The target was an ATP-binding protein from Hyphomicrobiales.

Target sequence: MIFVGGASGTGKTTAIERFVARHPDFIHLRASKILSDRKRPLQNLSFADLEENQLVLRNALLASNLRSKVILDGHATIPVTGGYYNVPVSFFDQLPLSALIFLWADPKILLQRKGAPVDARDVKVIEELQRVELQQMRFVANRRDCPFDTVNAMEEHMLEKLLLKHGEAVRFI

Starting nanobody (VHH), numbered sequentially along the chain: QVQLQESGGGLVQPGGSLRLSCAASGSLSSMYSVGWYRQPPGKQREWVATITDSGNIFYADSVKGRFAISRDNAKNTVYLQMNDLKPEDTAVYYCNARPILSQSWGQGTQVTVSS

In silico complex, binder last:
């Protein structure tokens, strides 16, 4: 299982969908879709919602007899009032992770995609969001002793190369 | 497992048009993706077009601007509109439907583009 993380609006889900269309032996699992299919809230989350969502997501992932190339599309941090919720490393410990990929974008590009003015305050918010996601993903990768790469969202060909590389490394049976 | 049946293939002159249909035995609205692949004579199967449950549509570079994928969830049917057909588009065309953890293939329909 390859975990692909990154801030909202990087085009992560679309890039993975395009990859899987070209490489149909890969399976794309979206954390937000798994939760929404189970009627879990995705916005304005309490701490109880955050904890229940991780439990629901883990149980769904473990119940899926995953024997092929799998890409988990998700987040390692979730914005909350007054800061960030770090997805517990125990969540990742229970998964058959083989690599982590952090997809990032220039904050100005992310703001332009939203149709918003490029404001220095909003740029700083996006910078912080990407920094905390990167920090949590790097911490998980170090704990799991598995490969960790960062990819600019504008360099989709690099994401494809890394997904193929790590998909092949897992399939020696 | 969903069953898929392609139709609408045939012989067409270069520059002509065809519309392929793929009827599904189950709901297409629950699929991760639905799409079209083709196998040219003596070649491996290649990707043509995909539509995802998020509504994203992707095309192979060789067909972009000439082909259009669509679906009708009420009829459980996927379409491939093929315009400005070229001899290199000659292939068996396969419908593909993907739930989350598996995929299903149709039997295929022959498209021949010849003068």
């Amino acid at each position: 299982m390859i975990f692909v993380g990154g801030a909202s609006g990087t085009g992560k889900t679309t890039a993975i969908e395009r990859f899987v269309a070209r490489h149909p032996d890969f399976i794309h699992l979206r954390a937000s879709k798994i939760l929404s299919d189970r009627k879990r809230p995705l916005q304005n989350l309490s701490f109880a919602d955050l904890e229940e969502n991780q439990l629901v997501l883990r149980n769904a992932l473990l119940a899926s007899n995953l024997r092929s190339k799998v890409i988990l599309d998700g987040h390692a941090t979730i914005p909350v009032t007054g800061g960030y919720y770090n997805v517990p490393v125990s969540f990742f410990d229970q998964l058959p992770l083989s690599a982590l990929i952090f997809l990032w974008a220039d904050p100005k590009i992310l703001l332009q995609r939203k149709g918003a003015p490029v404001d220095a305050r909003d740029v700083k918010v996006i910078e912080e969001l990407q920094r905390v996601e990167l920090q949590q993903m790097r911490f998980v990768a170090n704990r799991r002793d598995c490969p960790f790469d960062t990819v600019n969202a504008m360099e989709e060909h690099m994401l494809e190369k890394l997904l193929l590389k790590h998909g092949e490394a897992v399939r020696f049976i | 497992q969903v069953q898929l049946q392609e139709s609408g293939g045939g012989l067409v002159q270069p520059g002509g048009s065809l519309r392929l249909s793929c009827a599904a035995s189950g709901s297409l609205s629950s699929m991760y993706s639905v799409g079209w692949y083709r196998q040219p004579p003596g070649k491996q199967r290649e990707w043509v077009a995909t539509i995802t449950d998020s509504g994203n549509i992707f095309y192979a570079d060789s067909v972009k601007g000439r082909f259009a994928i669509s679906r009708d969830n009420a009829k459980n049917t996927v379409y491939l509109q093929m315009n400005d057909l070229k001899p290199e588009d000659t292939a068996v065309y396969y419908c593909n439907a993907r739930p989350i953890l598996s995929q299903s293939w149709g039997q295929g329909t022959q498209v021949t583009v010849s003068s």

All structures were modelled, and the effects on binding are computed estimates that have not been tested by experiment.

The first trial changed the binder's tyrosine 32 to histidine and phenylalanine 58 to tyrosine, and predicted affinity fell sharply. In the starting design, which remained the template for further substitutions, Tyr32 in CDR1 lay against target Glu17, Val20 and His28 and hydrogen-bonded to His28. Phe58 in CDR2 covered target Thr14, Glu17 and Arg18. The variant could not be placed reliably, so its contacts were unknown.

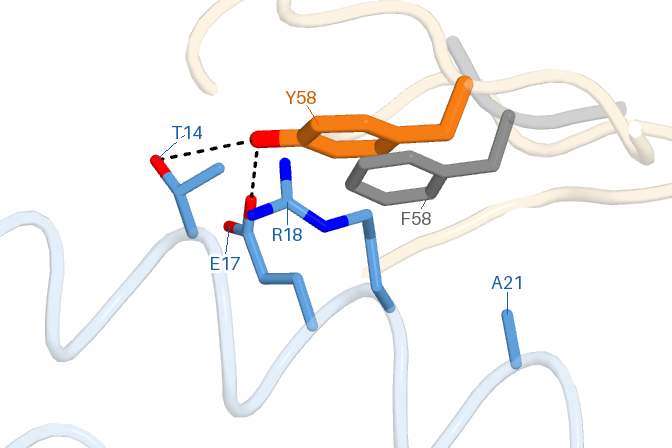
Phenylalanine 58 to tyrosine beside target Thr14, Glu17, Arg18 and Ala21, with the old side chain gray, the new one orange and target residues blue. The close-ups each come from a single predicted structure, whose polar contacts are dashed; the text counts only contacts that most of the models share.

Trial 2 combined tyrosine 32 to asparagine with leucine 101 to isoleucine, giving what was expected to be a much weaker binder. Leu101 in CDR3 had rested on target Ile27 and Ser64. No dependable complex emerged, and the loss of the ring at 32 could not be separated from the altered branching at 101.

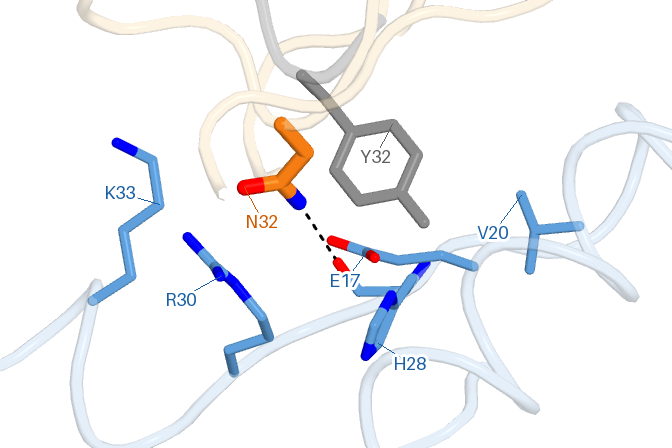
Tyrosine 32 to asparagine, with target Glu17, Val20, His28, Arg30 and Lys33.

In trial 3, tyrosine 32 to histidine and phenylalanine 58 to aspartate underperformed badly in silico. The binding mode was again uncertain. Aspartate would put a negative charge near target Glu17 where a neutral ring had been, a plausible but unisolated penalty.

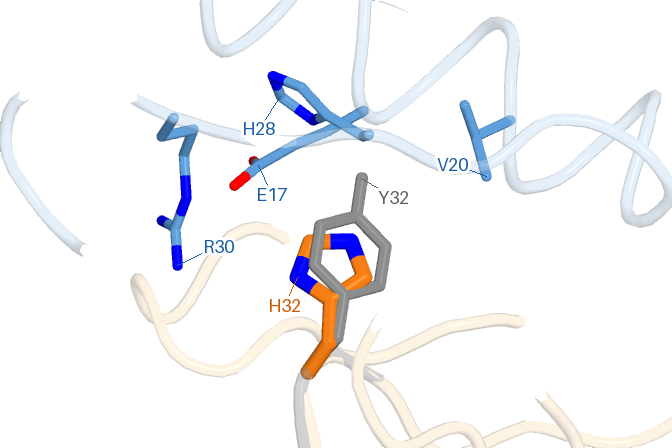
Tyrosine 32 to histidine, overlaid on the template's pose, with target Glu17, Val20, His28 and Arg30.

Trial 4 paired phenylalanine 58 to glutamate with arginine 98 to isoleucine and was predicted to bind far worse. Arg98 in CDR3 had hydrogen-bonded to the backbone of target Pro24 and Phe26 while leaning on Pro24. An isoleucine side chain cannot donate such bonds, although the model was too uncertain to show what replaced them.

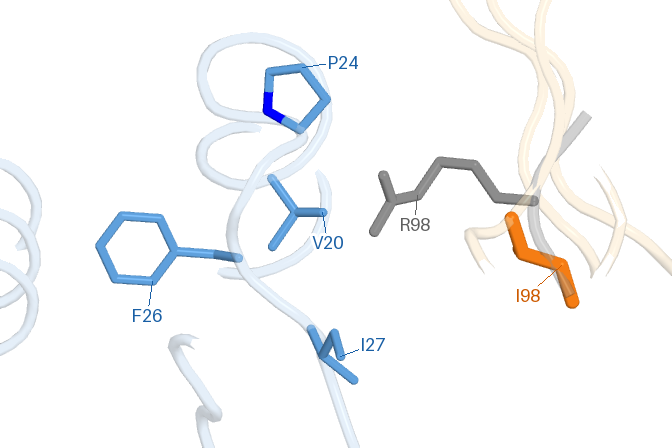
Arginine 98 to isoleucine, overlaid on the template's pose, with target Val20, Pro24, Phe26 and Ile27.

With phenylalanine 58 to asparagine and arginine 98 to valine in trial 5, predicted affinity again dropped steeply. No credible arrangement was found. Avoiding a negative charge at 58 was thus insufficient when both the ring and the arginine were missing.

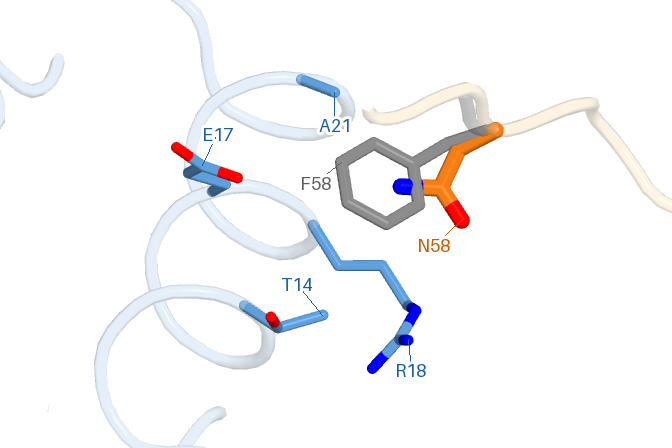
Phenylalanine 58 to asparagine, overlaid on the template's pose, with target Thr14, Glu17, Arg18 and Ala21.

Trial 6 introduced serine 30 to glycine and isoleucine 100 to tyrosine, which together were expected to enhance affinity greatly. Ile100 in CDR3 had only grazed target Ile27 and Leu29, whereas Tyr100 hydrogen-bonded to target Arg30 and lay against Lys33. The binder's Asp53 also no longer sat close to the like-charged target Glu17. Position 30 in CDR1 made no stable contact before or after, so the tyrosine's longer reach and polar tip were the likelier cause, though glycine may have affected the loop. This variant became the template.

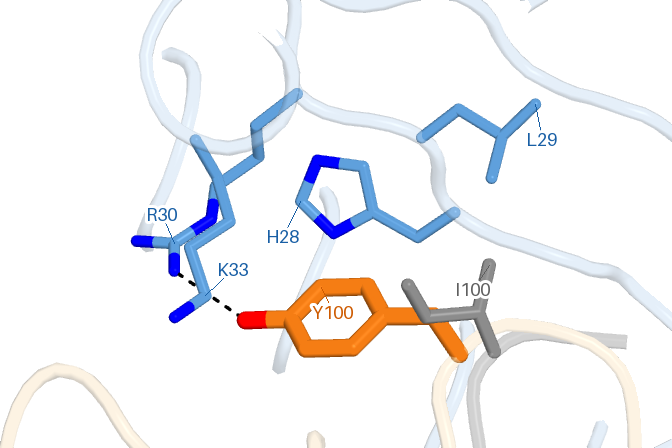
Isoleucine 100 to tyrosine, with target His28, Leu29, Arg30 and Lys33.

In trial 7, tyrosine 32 to aspartate and serine 54 to threonine left predicted affinity essentially unchanged. Asp32 merely brushed target His28, Arg30 and Lys33, while Thr54 in CDR2 kept the hydrogen bond to target Glu17 and added packing there. The binder's Thr52 lost its bond to Glu17, Tyr100 moved from target Lys33 to Ile34, and Trp105 reached target Pro24. Tyr32 thus appeared replaceable in this setting, but the template was kept.

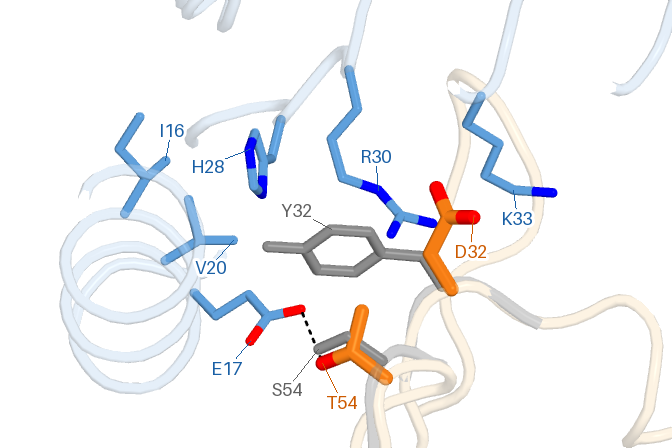
Tyrosine 32 to aspartate and serine 54 to threonine, with target Glu17, Val20, His28, Arg30 and Lys33.

Trial 8, threonine 52 to phenylalanine with leucine 101 to methionine, outperformed the template in silico. Phe52 in CDR2 gave up the threonine's hydrogen bond to target Glu17 but spread across Glu17, Val20 and Ala21 on the target helix. Met101 touched target Leu29 as well as Ser64, and the binder's Arg98 gained a bond to the backbone of target Val20. Broader nonpolar contact probably outweighed the lost bond and the return of Asp53 toward Glu17. Both substitutions were carried forward.

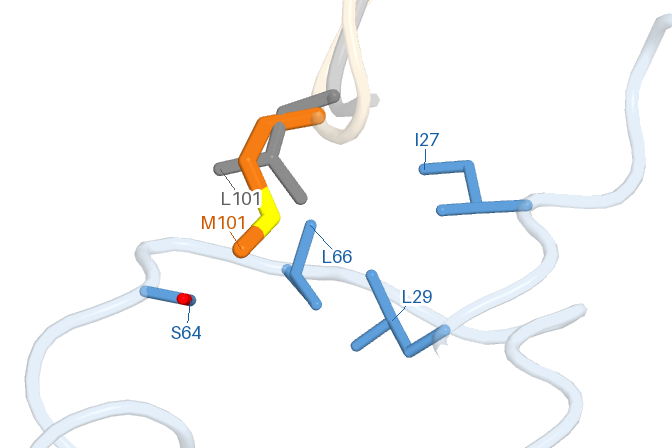
Leucine 101 to methionine, with target Ile27, Leu29, Ser64 and Leu66.

Phenylalanine 52 to isoleucine and arginine 98 to serine, in trial 9, were expected to reduce affinity severely. The complex could not be modelled with confidence. Serine is probably too short to reach the target backbone at Val20, Pro24 and Phe26, but the ring at 52 was removed at the same time.

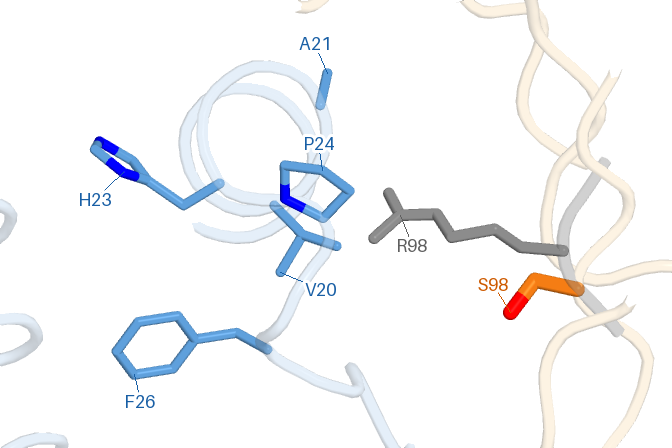
Arginine 98 to serine, with target Val20, Ala21, His23, Pro24 and Phe26.

Trial 10 changed tyrosine 32 to leucine and phenylalanine 58 to asparagine, and the variant was predicted to bind much worse. It had no well-defined placement. Leucine could not retain the hydrogen bond to target His28, but since aspartate had been tolerated at 32, the missing ring at 58 was also a suspect.

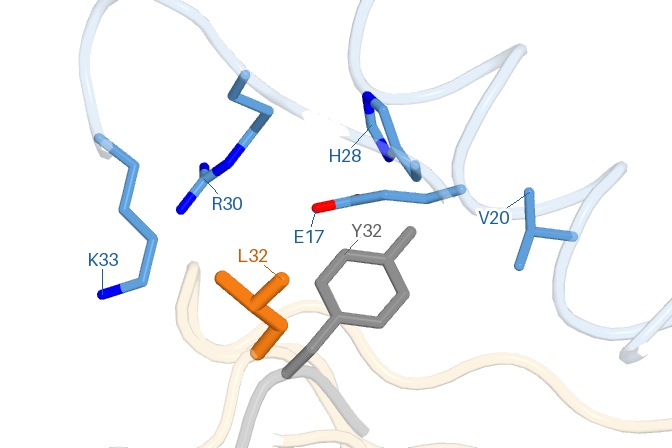
Tyrosine 32 to leucine, with target Glu17, Val20, His28, Arg30 and Lys33.

In trial 11, phenylalanine 52 to serine and phenylalanine 58 to serine caused a large fall in predicted affinity. Ser52 scarcely reached target Glu17, and Ser58 scarcely reached target Arg18. The binder's Ser54 and Asn56 also lost their hydrogen bonds to Glu17, and Asn56 its bond to target Thr14. This suggested that the rings both covered the helix and held the polar residues of CDR2 in position.

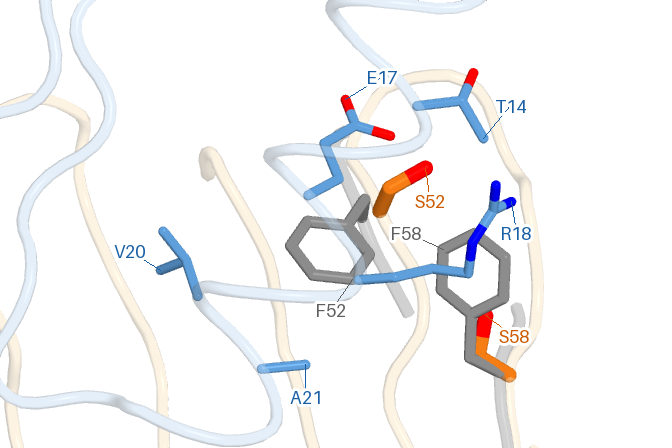
Phenylalanine 52 to serine and phenylalanine 58 to serine, with target Thr14, Glu17, Arg18, Val20 and Ala21.

Trial 12 combined phenylalanine 52 to alanine with tyrosine 100 to leucine and was expected to yield a far weaker binder. Ala52 still met target Glu17 but not Val20 or Ala21, and Leu100 lay on target Leu29 instead of Lys33. The binder's Tyr32 left target Val20 and His28 for Lys33. Small gains elsewhere, including binder Thr50 on target Ala21, apparently did not compensate for the smaller side chains.

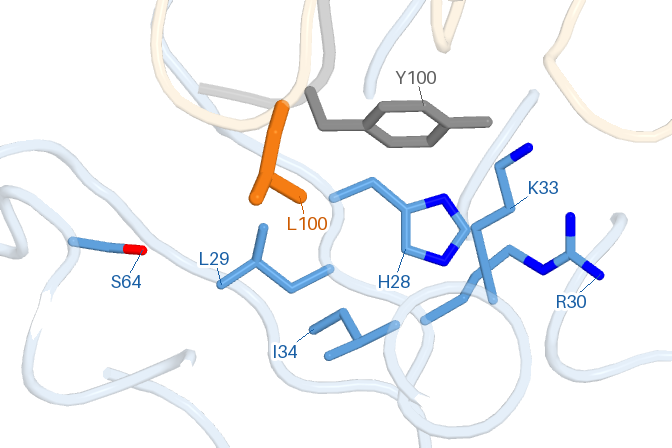
Tyrosine 100 to leucine, with target His28, Leu29, Arg30, Lys33, Ile34 and Ser64.

Tyrosine 32 to phenylalanine and tyrosine 100 to proline, in trial 13, underperformed by a wide margin in silico. No trustworthy structure resulted. Phe32 lacked the hydroxyl that could bond to target His28, while proline removed the ring that had met target Lys33 and may have distorted CDR3.

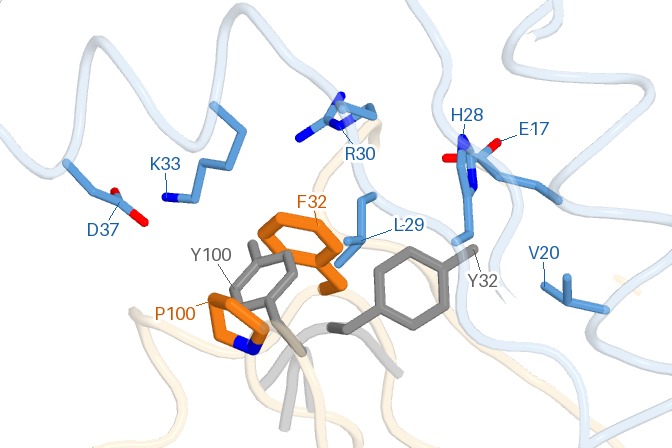
Tyrosine 32 to phenylalanine and tyrosine 100 to proline, with target Glu17, Val20, His28, Leu29, Arg30, Lys33 and Asp37.

In trial 14, phenylalanine 52 to tryptophan and methionine 101 to isoleucine lowered predicted affinity. Trp52 hydrogen-bonded to the backbone of target Glu17 and exchanged contact with Ala21 for His28, while Ile101 added target Ile27 and Leu66. However, the binder's Tyr32 lost its bond to His28, and Arg98 its bond to target Val20. The larger ring may have displaced its neighbours, and the added contacts brought no net benefit.

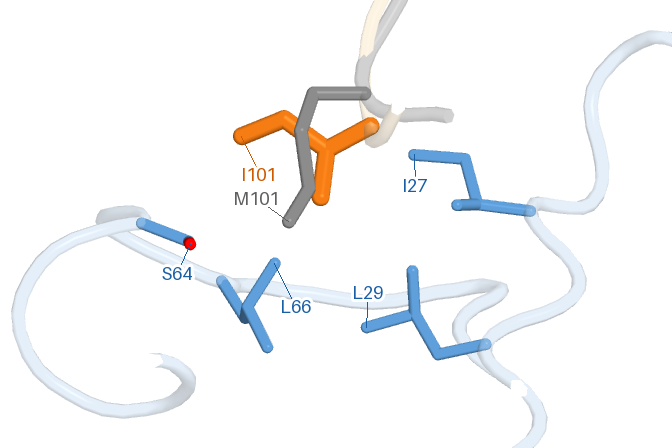
Methionine 101 to isoleucine, with target Ile27, Leu29, Ser64 and Leu66.

Trial 15 paired tyrosine 32 to aspartate with proline 99 to leucine and was predicted to bind better. Asp32 gave up target Val20 and His28 but packed against Lys33 and formed a salt bridge with it. Leu99 in CDR3 only skimmed that lysine, where proline had made no lasting contact. The binder's Gly30 backbone and Asp53 also engaged Lys33, Asp53 moved clear of target Glu17, and Tyr100 shifted to target Ile34. Because Asp32 had brought no gain alongside Thr54 in trial 7, its value probably depended on context, perhaps on Phe52 or a CDR3 freed of proline. This variant became the template.

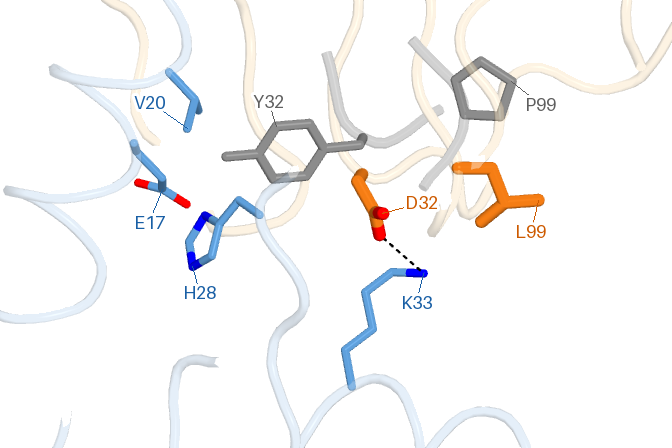
Tyrosine 32 to aspartate and proline 99 to leucine, with target Glu17, Val20, His28 and Lys33.

Threonine 50 to valine and tyrosine 100 to phenylalanine, in trial 16, performed comparably to the template in silico. Val50 in CDR2 sat more firmly on target Ala21. Tyr100 had lain on target Ile34 and Asp37 and hydrogen-bonded to Asp37, whereas Phe100 lost that bond and contacted Leu29, Ile34 and Ser64. The binder's Asp32 also came near the like-charged Asp37. Gains and losses seemed to cancel, and neither substitution was retained.

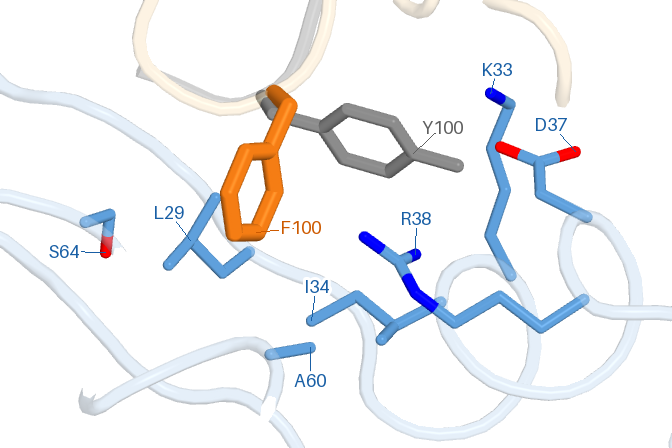
Tyrosine 100 to phenylalanine, with target Leu29, Lys33, Ile34, Asp37 and Ser64.

Trial 17 changed phenylalanine 58 to tryptophan and tyrosine 100 to arginine, and was expected to give a weaker binder. Trp58 stayed on target Thr14 and Arg18 and hydrogen-bonded to Glu17. Arg100 formed a salt bridge with target Asp37, but left Ile34 and approached the positively charged Arg38. The binder's Gly30 lost its bond to target Lys33, and Asn56 its bond to Thr14. These costs probably exceeded the value of the new polar contacts.

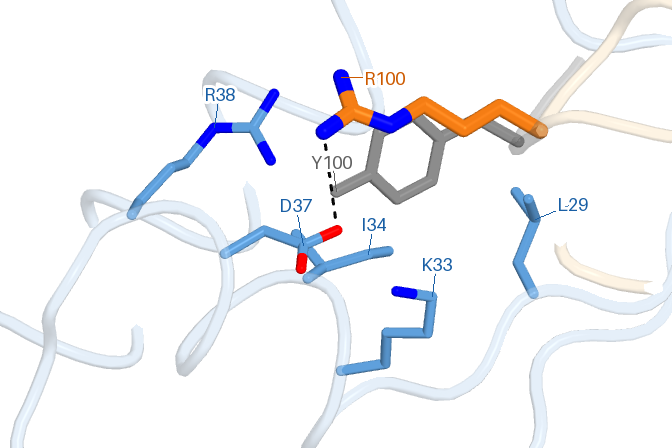
Tyrosine 100 to arginine, with target Leu29, Lys33, Ile34, Asp37 and Arg38.

In trial 18, phenylalanine 58 to glutamine and methionine 101 to tryptophan were expected to reduce affinity. Gln58 touched only target Arg18, while the binder's Phe52 lost target Val20 and Ala21 and Ser54 lost its bond to Glu17. Met101 had extended across target Leu29, Ser64, Leu66 and Val70. Trp101 gained Ile27 but missed Leu66 and Val70, suggesting that a flexible chain fitted this patch better.

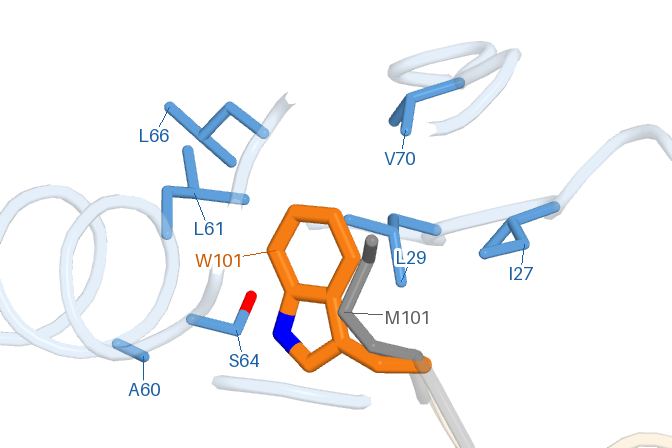
Methionine 101 to tryptophan, with target Ile27, Leu29, Ser64, Leu66 and Val70.

The best design came from trial 15 and carried Gly30, Asp32, Phe52, Leu99, Tyr100 and Met101. It had a confidently modelled interface and was predicted to bind far better than the starting nanobody.

Final sequence: QVQLQESGGGLVQPGGSLRLSCAASGSLSGMDSVGWYRQPPGKQREWVATIFDSGNIFYADSVKGRFAISRDNAKNTVYLQMNDLKPEDTAVYYCNARLYMSQSWGQGTQVTVSS

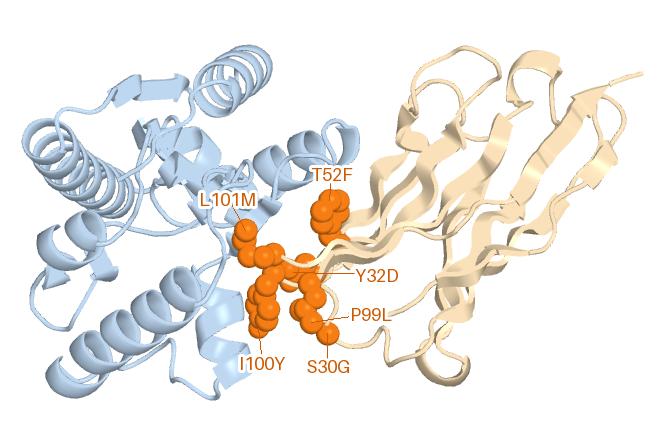
The final complex, with the target pale blue, the binder pale orange and side chains that differ from the start as orange spheres.

Overall, the predictions favored phenylalanine at binder positions 52 and 58 to cover the target helix from Thr14 to Ala21, with Ser54 and Asn56 hydrogen-bonding to target Glu17. They also favored arginine at 98, bonded to the target backbone at Val20, Pro24 and Phe26. Framework Tyr37, Trp47 and Trp105, which were never varied, supported this region around target Ala21, Arg22 and Pro24.

Target Lys33 and Arg30 were well matched by binder Asp32 and Asp53, respectively, with the Gly30 backbone also bonding to Lys33. Position 100 suited an aromatic ring against target Ile34, either tyrosine or, alongside Val50, phenylalanine. Position 101 suited a flexible hydrophobic chain reaching target Leu29, Leu66 and Val70.

The predictions disfavored replacing Arg98, shrinking or enlarging the rings at 52 and 58, and placing leucine, proline or arginine at 100 or tryptophan at 101. Every trial changed two residues, so these preferences were inferred from pairs of substitutions.